# Nanobody variants against a mycobacterial ABM domain protein

An isoleucine on a β-strand marks this site on the target, an ABM domain-containing protein from Mycobacteriaceae. It offers a binder both a branched, nonpolar side chain and a backbone open to hydrogen bonds. The strands, helix and loops around it form a largely hydrophobic surface with a few charged residues.

Target sequence: MRRAAVVQYHTSADSAGHNRNLIEEVLIELAARDPGGLDYQVFQFEDGTGFLHLAVFDGTADPFADCAADREFHRELEQRLATPPIISRAMLIGAYFGRNR

Starting nanobody: QVQLVESGGGLVQPGGSLRLSCVASGFFGKLLSYLPTGWFRQAPGKEREGLSRIYGFKGVRTSYSDSVKGRFTISRDNAKNTVYLQMNSLKPEDTAVYYCARASTGDWSDEAFDYWGQGTQVTVSS

The structures and binding effects described here are plausible, but all are computed and none is measured. Residues are numbered sequentially along each chain, without an antibody numbering scheme.

In the starting design, CDR1 spreads across the target's strands and helix. CDR2 meets target E78 and the loop from L81 to P84, while CDR3 lies against target I87 and R89. Each design below is made from the best design so far and compared with it.

1. L31Y replaces a CDR1 leucine that touches target V7 and H74. The mutation is expected to enhance affinity and is carried forward. The tyrosine keeps both partners and also reaches target F73, L77, P85 and I87, while binder F28 gains contact with target R89. The larger ring probably fills a space between helix and strands that leucine leaves partly empty.

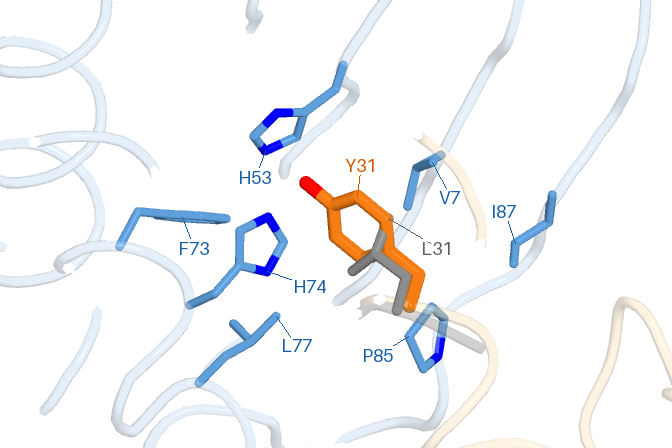
L31Y, with the old side chain in gray, the new one in orange, and target V7, H53, F73, H74, L77, P85 and I87 in blue. These views use one predicted model apiece and draw its polar contacts as dashes; the text counts only contacts that most of the models share.

2. Y34H/F57P/S104D alters all three CDRs. Binder Y34 rests on target L77, E78, L81 and P85, and binder F57 covers target L81 to P84. Binder S104 lies against target I87, their backbones joined by a hydrogen bond. Computed binding goes down sharply, and the design is dropped. The model cannot place this nanobody with confidence, so its contacts are unknown. Losing two large aromatic surfaces, constraining CDR2 with proline and putting a charge beside isoleucine could each contribute.

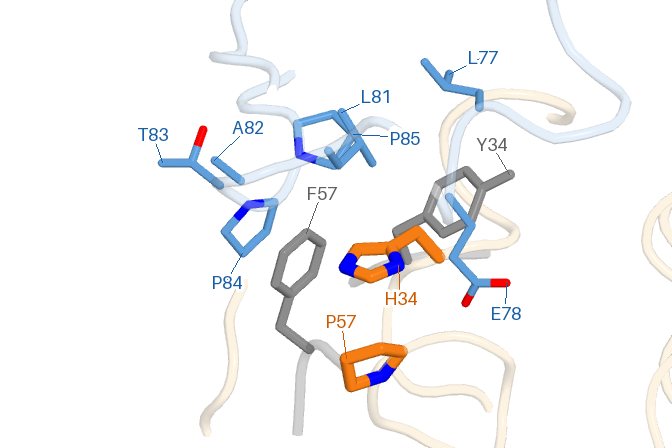
Y34H and F57P, shown with target L77, E78 and L81 to P85.

3. Y31F/L32I/F57L changes binder Y31, which sits between the target's helix and strands, L32, which touches target I87, and F57, which covers target L81 to P84. This design underperforms in silico and is not kept. Binder F31 adds target H53 but loses P85 and I87, I32 stays on target I87, and L57 misses target A82. Binder K58 also loses its hydrogen bond to target L81, and F28 its contact with target R89. Looser packing is a plausible cause, though this design alone cannot assign it to one mutation.

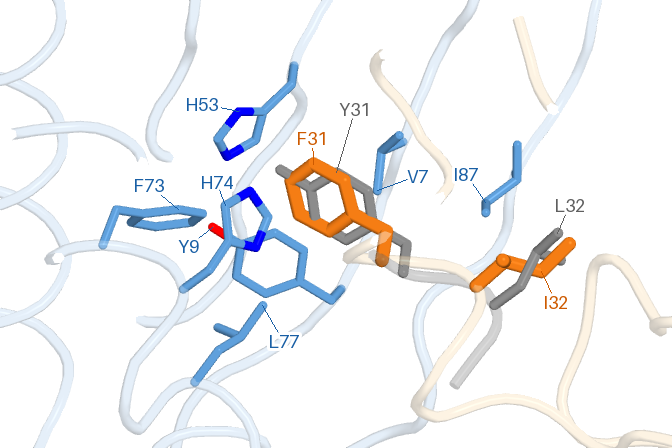
Y31F and L32I, with target V7, Y9, H53, F73, H74, L77 and I87.

4. F28L exchanges a CDR1 ring lying across target A5, V7, I87, S88 and R89 for leucine. The nanobody is predicted to bind better, so L28 joins Y31 in the best design so far. The leucine touches only target A5, I87 and R89. Contacts alone do not explain the gain, although a smaller aliphatic side chain may sit more easily against these strands.

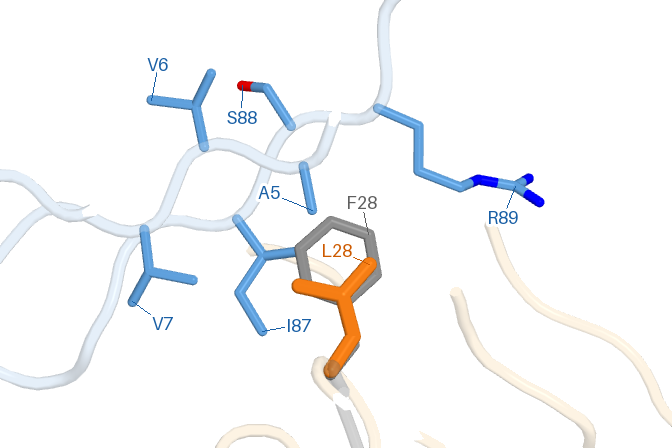
F28L beside target A5, V6, V7, I87, S88 and R89.

5. F27Y adds a hydroxyl to the CDR1 ring that nestles among target A5, Y40, A55, F57 and F64. Computed binding is essentially unchanged, and F27 stays. Tyrosine meets the same residues, which suggests that the ring does the work in this patch of alanines and aromatics and that the hydroxyl is merely tolerated.

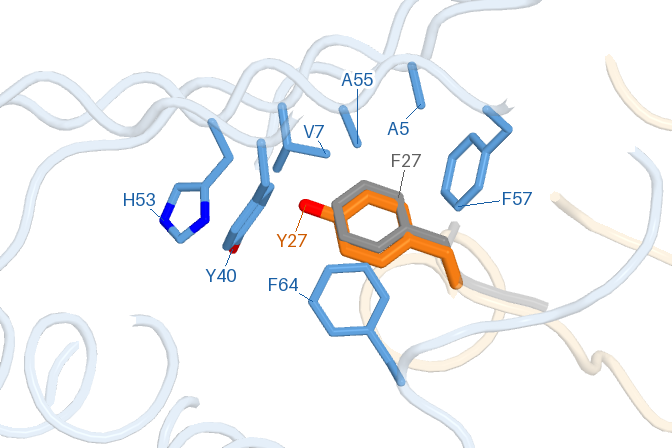
F27Y among target A5, V7, Y40, H53, A55, F57 and F64.

6. K58T shortens a CDR2 lysine that lies along target E78 and hydrogen bonds to the backbone of target L81. By the model, this design is less likely to bind, and K58 is retained. Threonine makes no lasting contact with the target. It is probably too short to reach the backbone that lysine's amino group can engage.

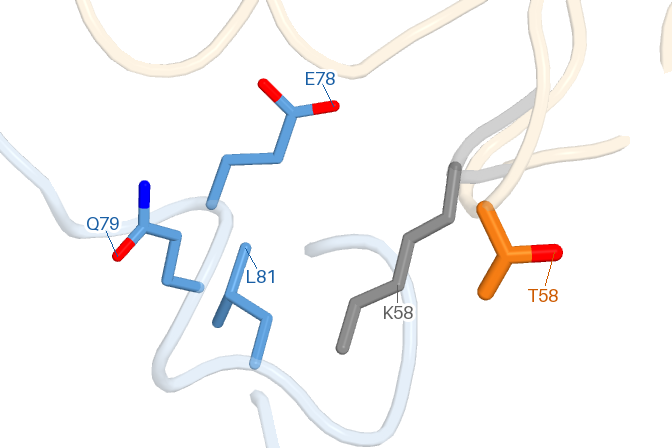
K58T, with target E78, Q79 and L81.

7. Y31V puts a small, branched side chain where the binder's tyrosine contacts target V7, F73, H74, L77 and I87. The design is predicted to bind far worse and is set aside. Valine touches only target P85 and I87, and binder L28 loses target R89. The likely reason is that valine cannot span the distance to the helix and leaves the ring's space unfilled.

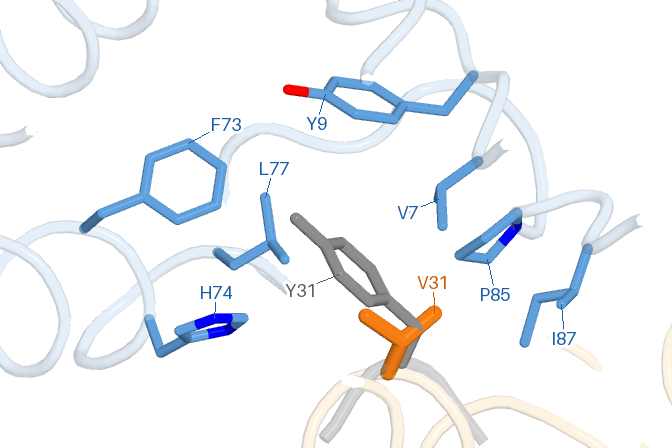
Y31V, with target V7, Y9, F73, H74, L77, P85 and I87.

8. G56A adds a methyl group to a CDR2 glycine that has no persistent contact with the target. Computed binding goes up, and A56 is carried forward. The alanine only grazes target E78, which hardly accounts for the gain. Because alanine allows fewer backbone conformations than glycine, it may steady the loop that presents binder F57 and K58.

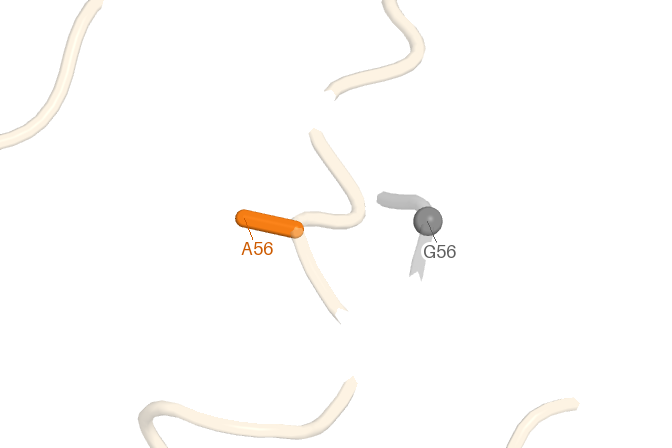
G56A, with the old binder laid onto the new pose and no target residue close enough to be drawn.

9. L28I moves the branch point of the CDR1 side chain that touches target A5 and I87. The two designs perform about equally in silico, so L28 remains. Isoleucine keeps target I87 but not A5, and binder Y115 loses its contact with target I87. Position 28 appears to accept either medium-sized aliphatic shape.

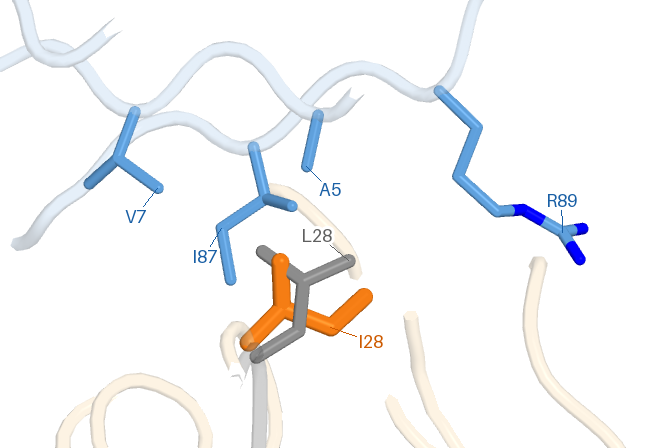
L28I near target A5, V7, I87 and R89.

10. F57N swaps the CDR2 ring resting on target L81, T83 and P84 for a small amide. This mutation is expected to reduce affinity and is not adopted. Asparagine just brushes target P84. Binder K58 loses its hydrogen bond to target L81, and Y31 its contact with target P85. New hydrogen bonds form from binder Y31 to target H53 and from binder Y34 to the backbone of target H74, but they apparently cannot replace a broad nonpolar face on the loop.

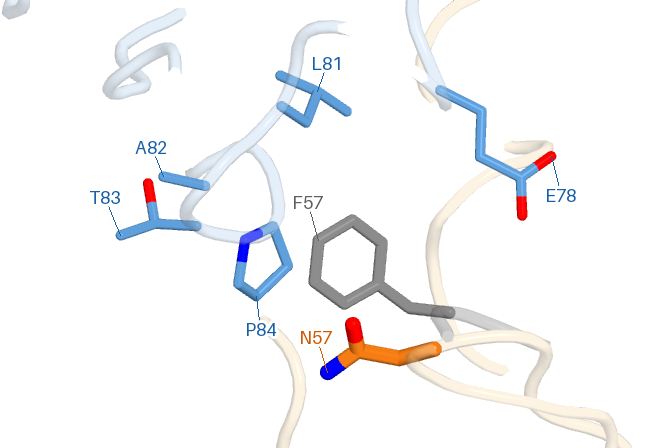
F57N, with target E78 and L81 to P84.

11. K30Y/Y34A/Y115R changes CDR1 and CDR3. Binder K30 forms a salt bridge with target D70 and touches H74, Y34 rests on target L77, E78, L81 and P85, and Y115 lies against target I87 and R89. The combination is predicted to bind worse, and none of it is kept. Binder Y30 retains only target H74, A34 retains only target P85, and R115 sits against the like-charged target R89. Binder R76 gains a salt bridge with target E78, Y31 trades target P85 for a hydrogen bond to H53, and K58 loses its bond to target L81. Lost packing, charge repulsion and the missing D70 bridge are all possible causes.

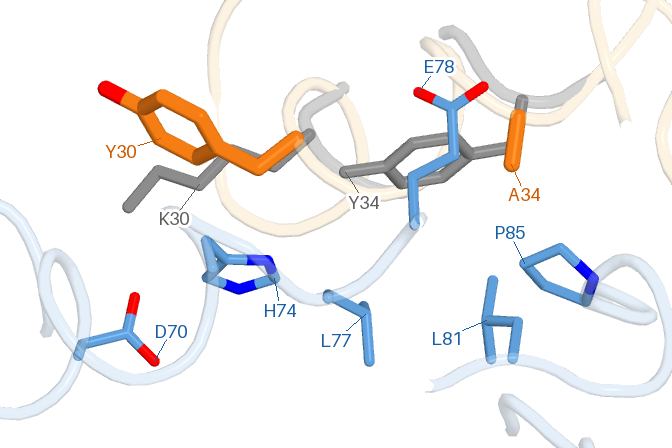
Y34A and K30Y, with target D70, H74, L77, E78, L81 and P85.

12. K30R keeps the positive charge of the binder lysine that pairs with target D70 and touches H74. Predicted affinity stays about level, and K30 is retained. Arginine holds both contacts and adds a salt bridge to target D62, while binder F27 picks up target V7. The extra bridge may be worth little because water competes for charged groups at the surface.

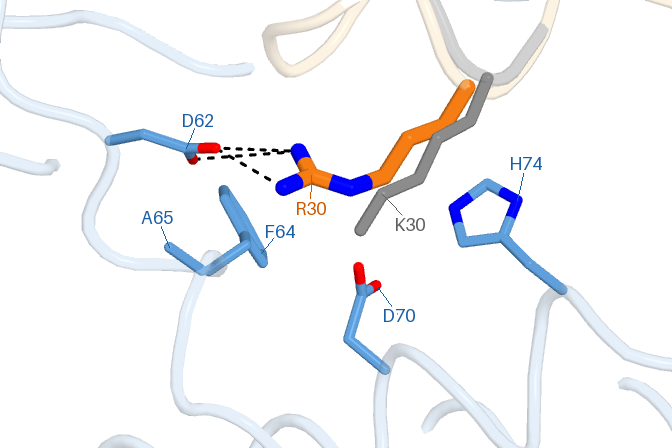
K30R, with target D62, F64, A65, D70 and H74.

13. Y31S removes the binder ring that contacts target V7, F73, H74, L77 and P85, leaving a short side chain with a hydroxyl. By the model, the design is much less likely to bind, so Y31 stays. Serine makes only glancing contact with target V7, H74, P85 and I87, although binder Y34 gains a hydrogen bond to the backbone of target E78. With both polar serine and nonpolar valine faring badly, missing bulk is the likely common cause.

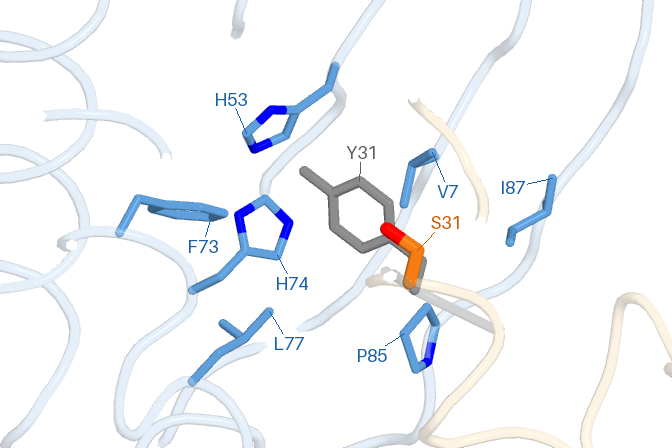
Y31S, with target V7, H53, F73, H74, L77, P85 and I87.

14. F27V trims the CDR1 side chain held among target A5, Y40, A55, F57 and F64. Computed binding goes down, and the mutation is dropped. Valine still touches target F57 and F64 and adds D62, but it loses A5, Y40 and A55. Since tyrosine is tolerated here, the patch seems to need the reach of an aromatic ring.

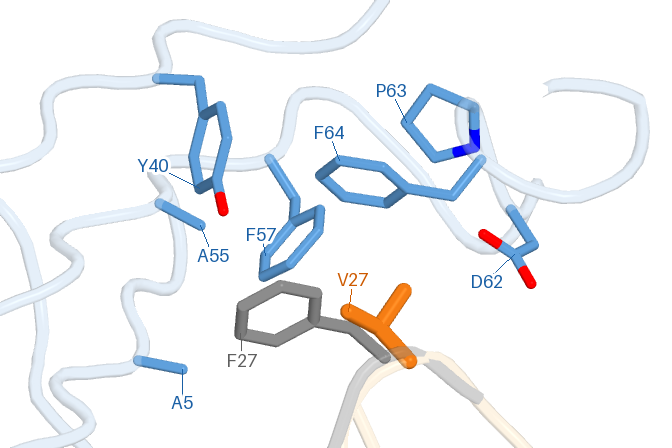
F27V, with target A5, Y40, A55, F57, D62, P63 and F64.

15. Y34L/A56N/G59R changes binder Y34, which rests on target L77, E78, L81 and P85, and two CDR2 residues: A56, which grazes target E78, and G59, which has no stable target contact. This design outperforms in silico, and all three mutations are carried forward. Binder L34 keeps target L77, E78 and P85, N56 only skims target E78, and R59 finds no steady partner. Binder Y31 loses target P85, and Y115 loses target I87. The contacts do not explain the gain, and no single mutation can be credited. A change in loop shape or longer-range attraction to acidic target residues might contribute.

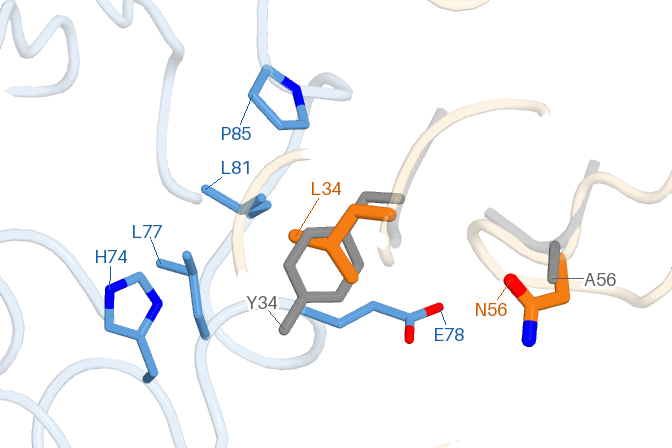
Y34L and A56N, with target H74, L77, E78, L81 and P85.

16. Y31F removes the hydroxyl from the binder tyrosine, which now hydrogen bonds to target H53 and touches V7, F73, H74 and L77. Computed binding hardly moves, and Y31 is retained. Phenylalanine keeps the same packing without the hydrogen bond, so the ring appears to matter more than the hydroxyl. This also points toward L32I or F57L as the source of the loss in design 3, although the surrounding sequence differs.

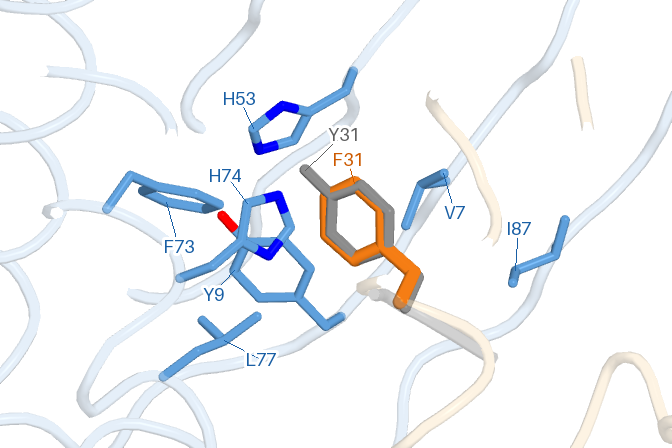
Y31F, with target V7, Y9, H53, F73, H74, L77 and I87.

The best design overall is design 15. It differs from the starting nanobody by F28L/L31Y/Y34L/G56N/G59R, is predicted to bind far better, and has a confidently modelled interface.

Final sequence: QVQLVESGGGLVQPGGSLRLSCVASGFLGKYLSLLPTGWFRQAPGKEREGLSRIYNFKRVRTSYSDSVKGRFTISRDNAKNTVYLQMNSLKPEDTAVYYCARASTGDWSDEAFDYWGQGTQVTVSS

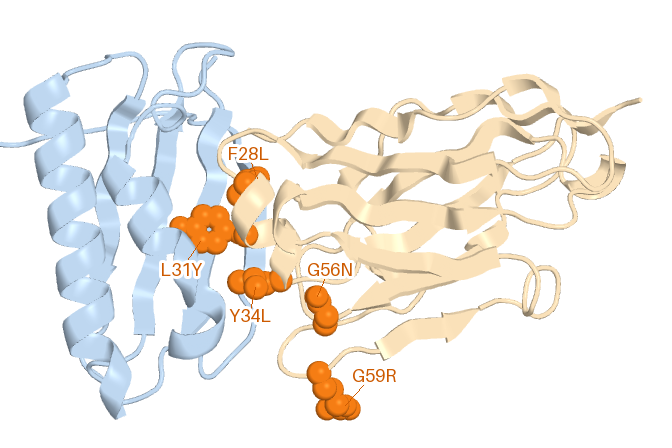
The final complex, with the target in pale blue, the binder in pale orange and the side chains that differ from the start as orange spheres.

Against this target, the predictions favor a binder built on three aromatic side chains. Position 31 needs tyrosine or phenylalanine to bridge target V7 and the helix at F73, H74 and L77. Position 27 takes either ring in the patch around target Y40 and F64, and position 57 does best with phenylalanine over the target's L81 to P84 loop.

Around these, the model prefers leucine or isoleucine at binder position 28, a long lysine at 58 that reaches the target backbone, and alanine over glycine at 56. Lysine and arginine serve equally at 30, while binder L34, N56 and R59 are supported only as a set. Binder L32, L35 and S104 gather around target I87, with S104 making a backbone hydrogen bond, though none is tested alone.

The clearest things to avoid are small side chains at binder positions 31 and 27 and short polar ones at 57 and 58. Proline at 57, aspartate at 104 and a positive charge beside target R89 are also suspect, but appear only in combinations. Overall, predicted affinity depends more on filling the hydrophobic patches with side chains of suitable size than on adding salt bridges or hydrogen bonds.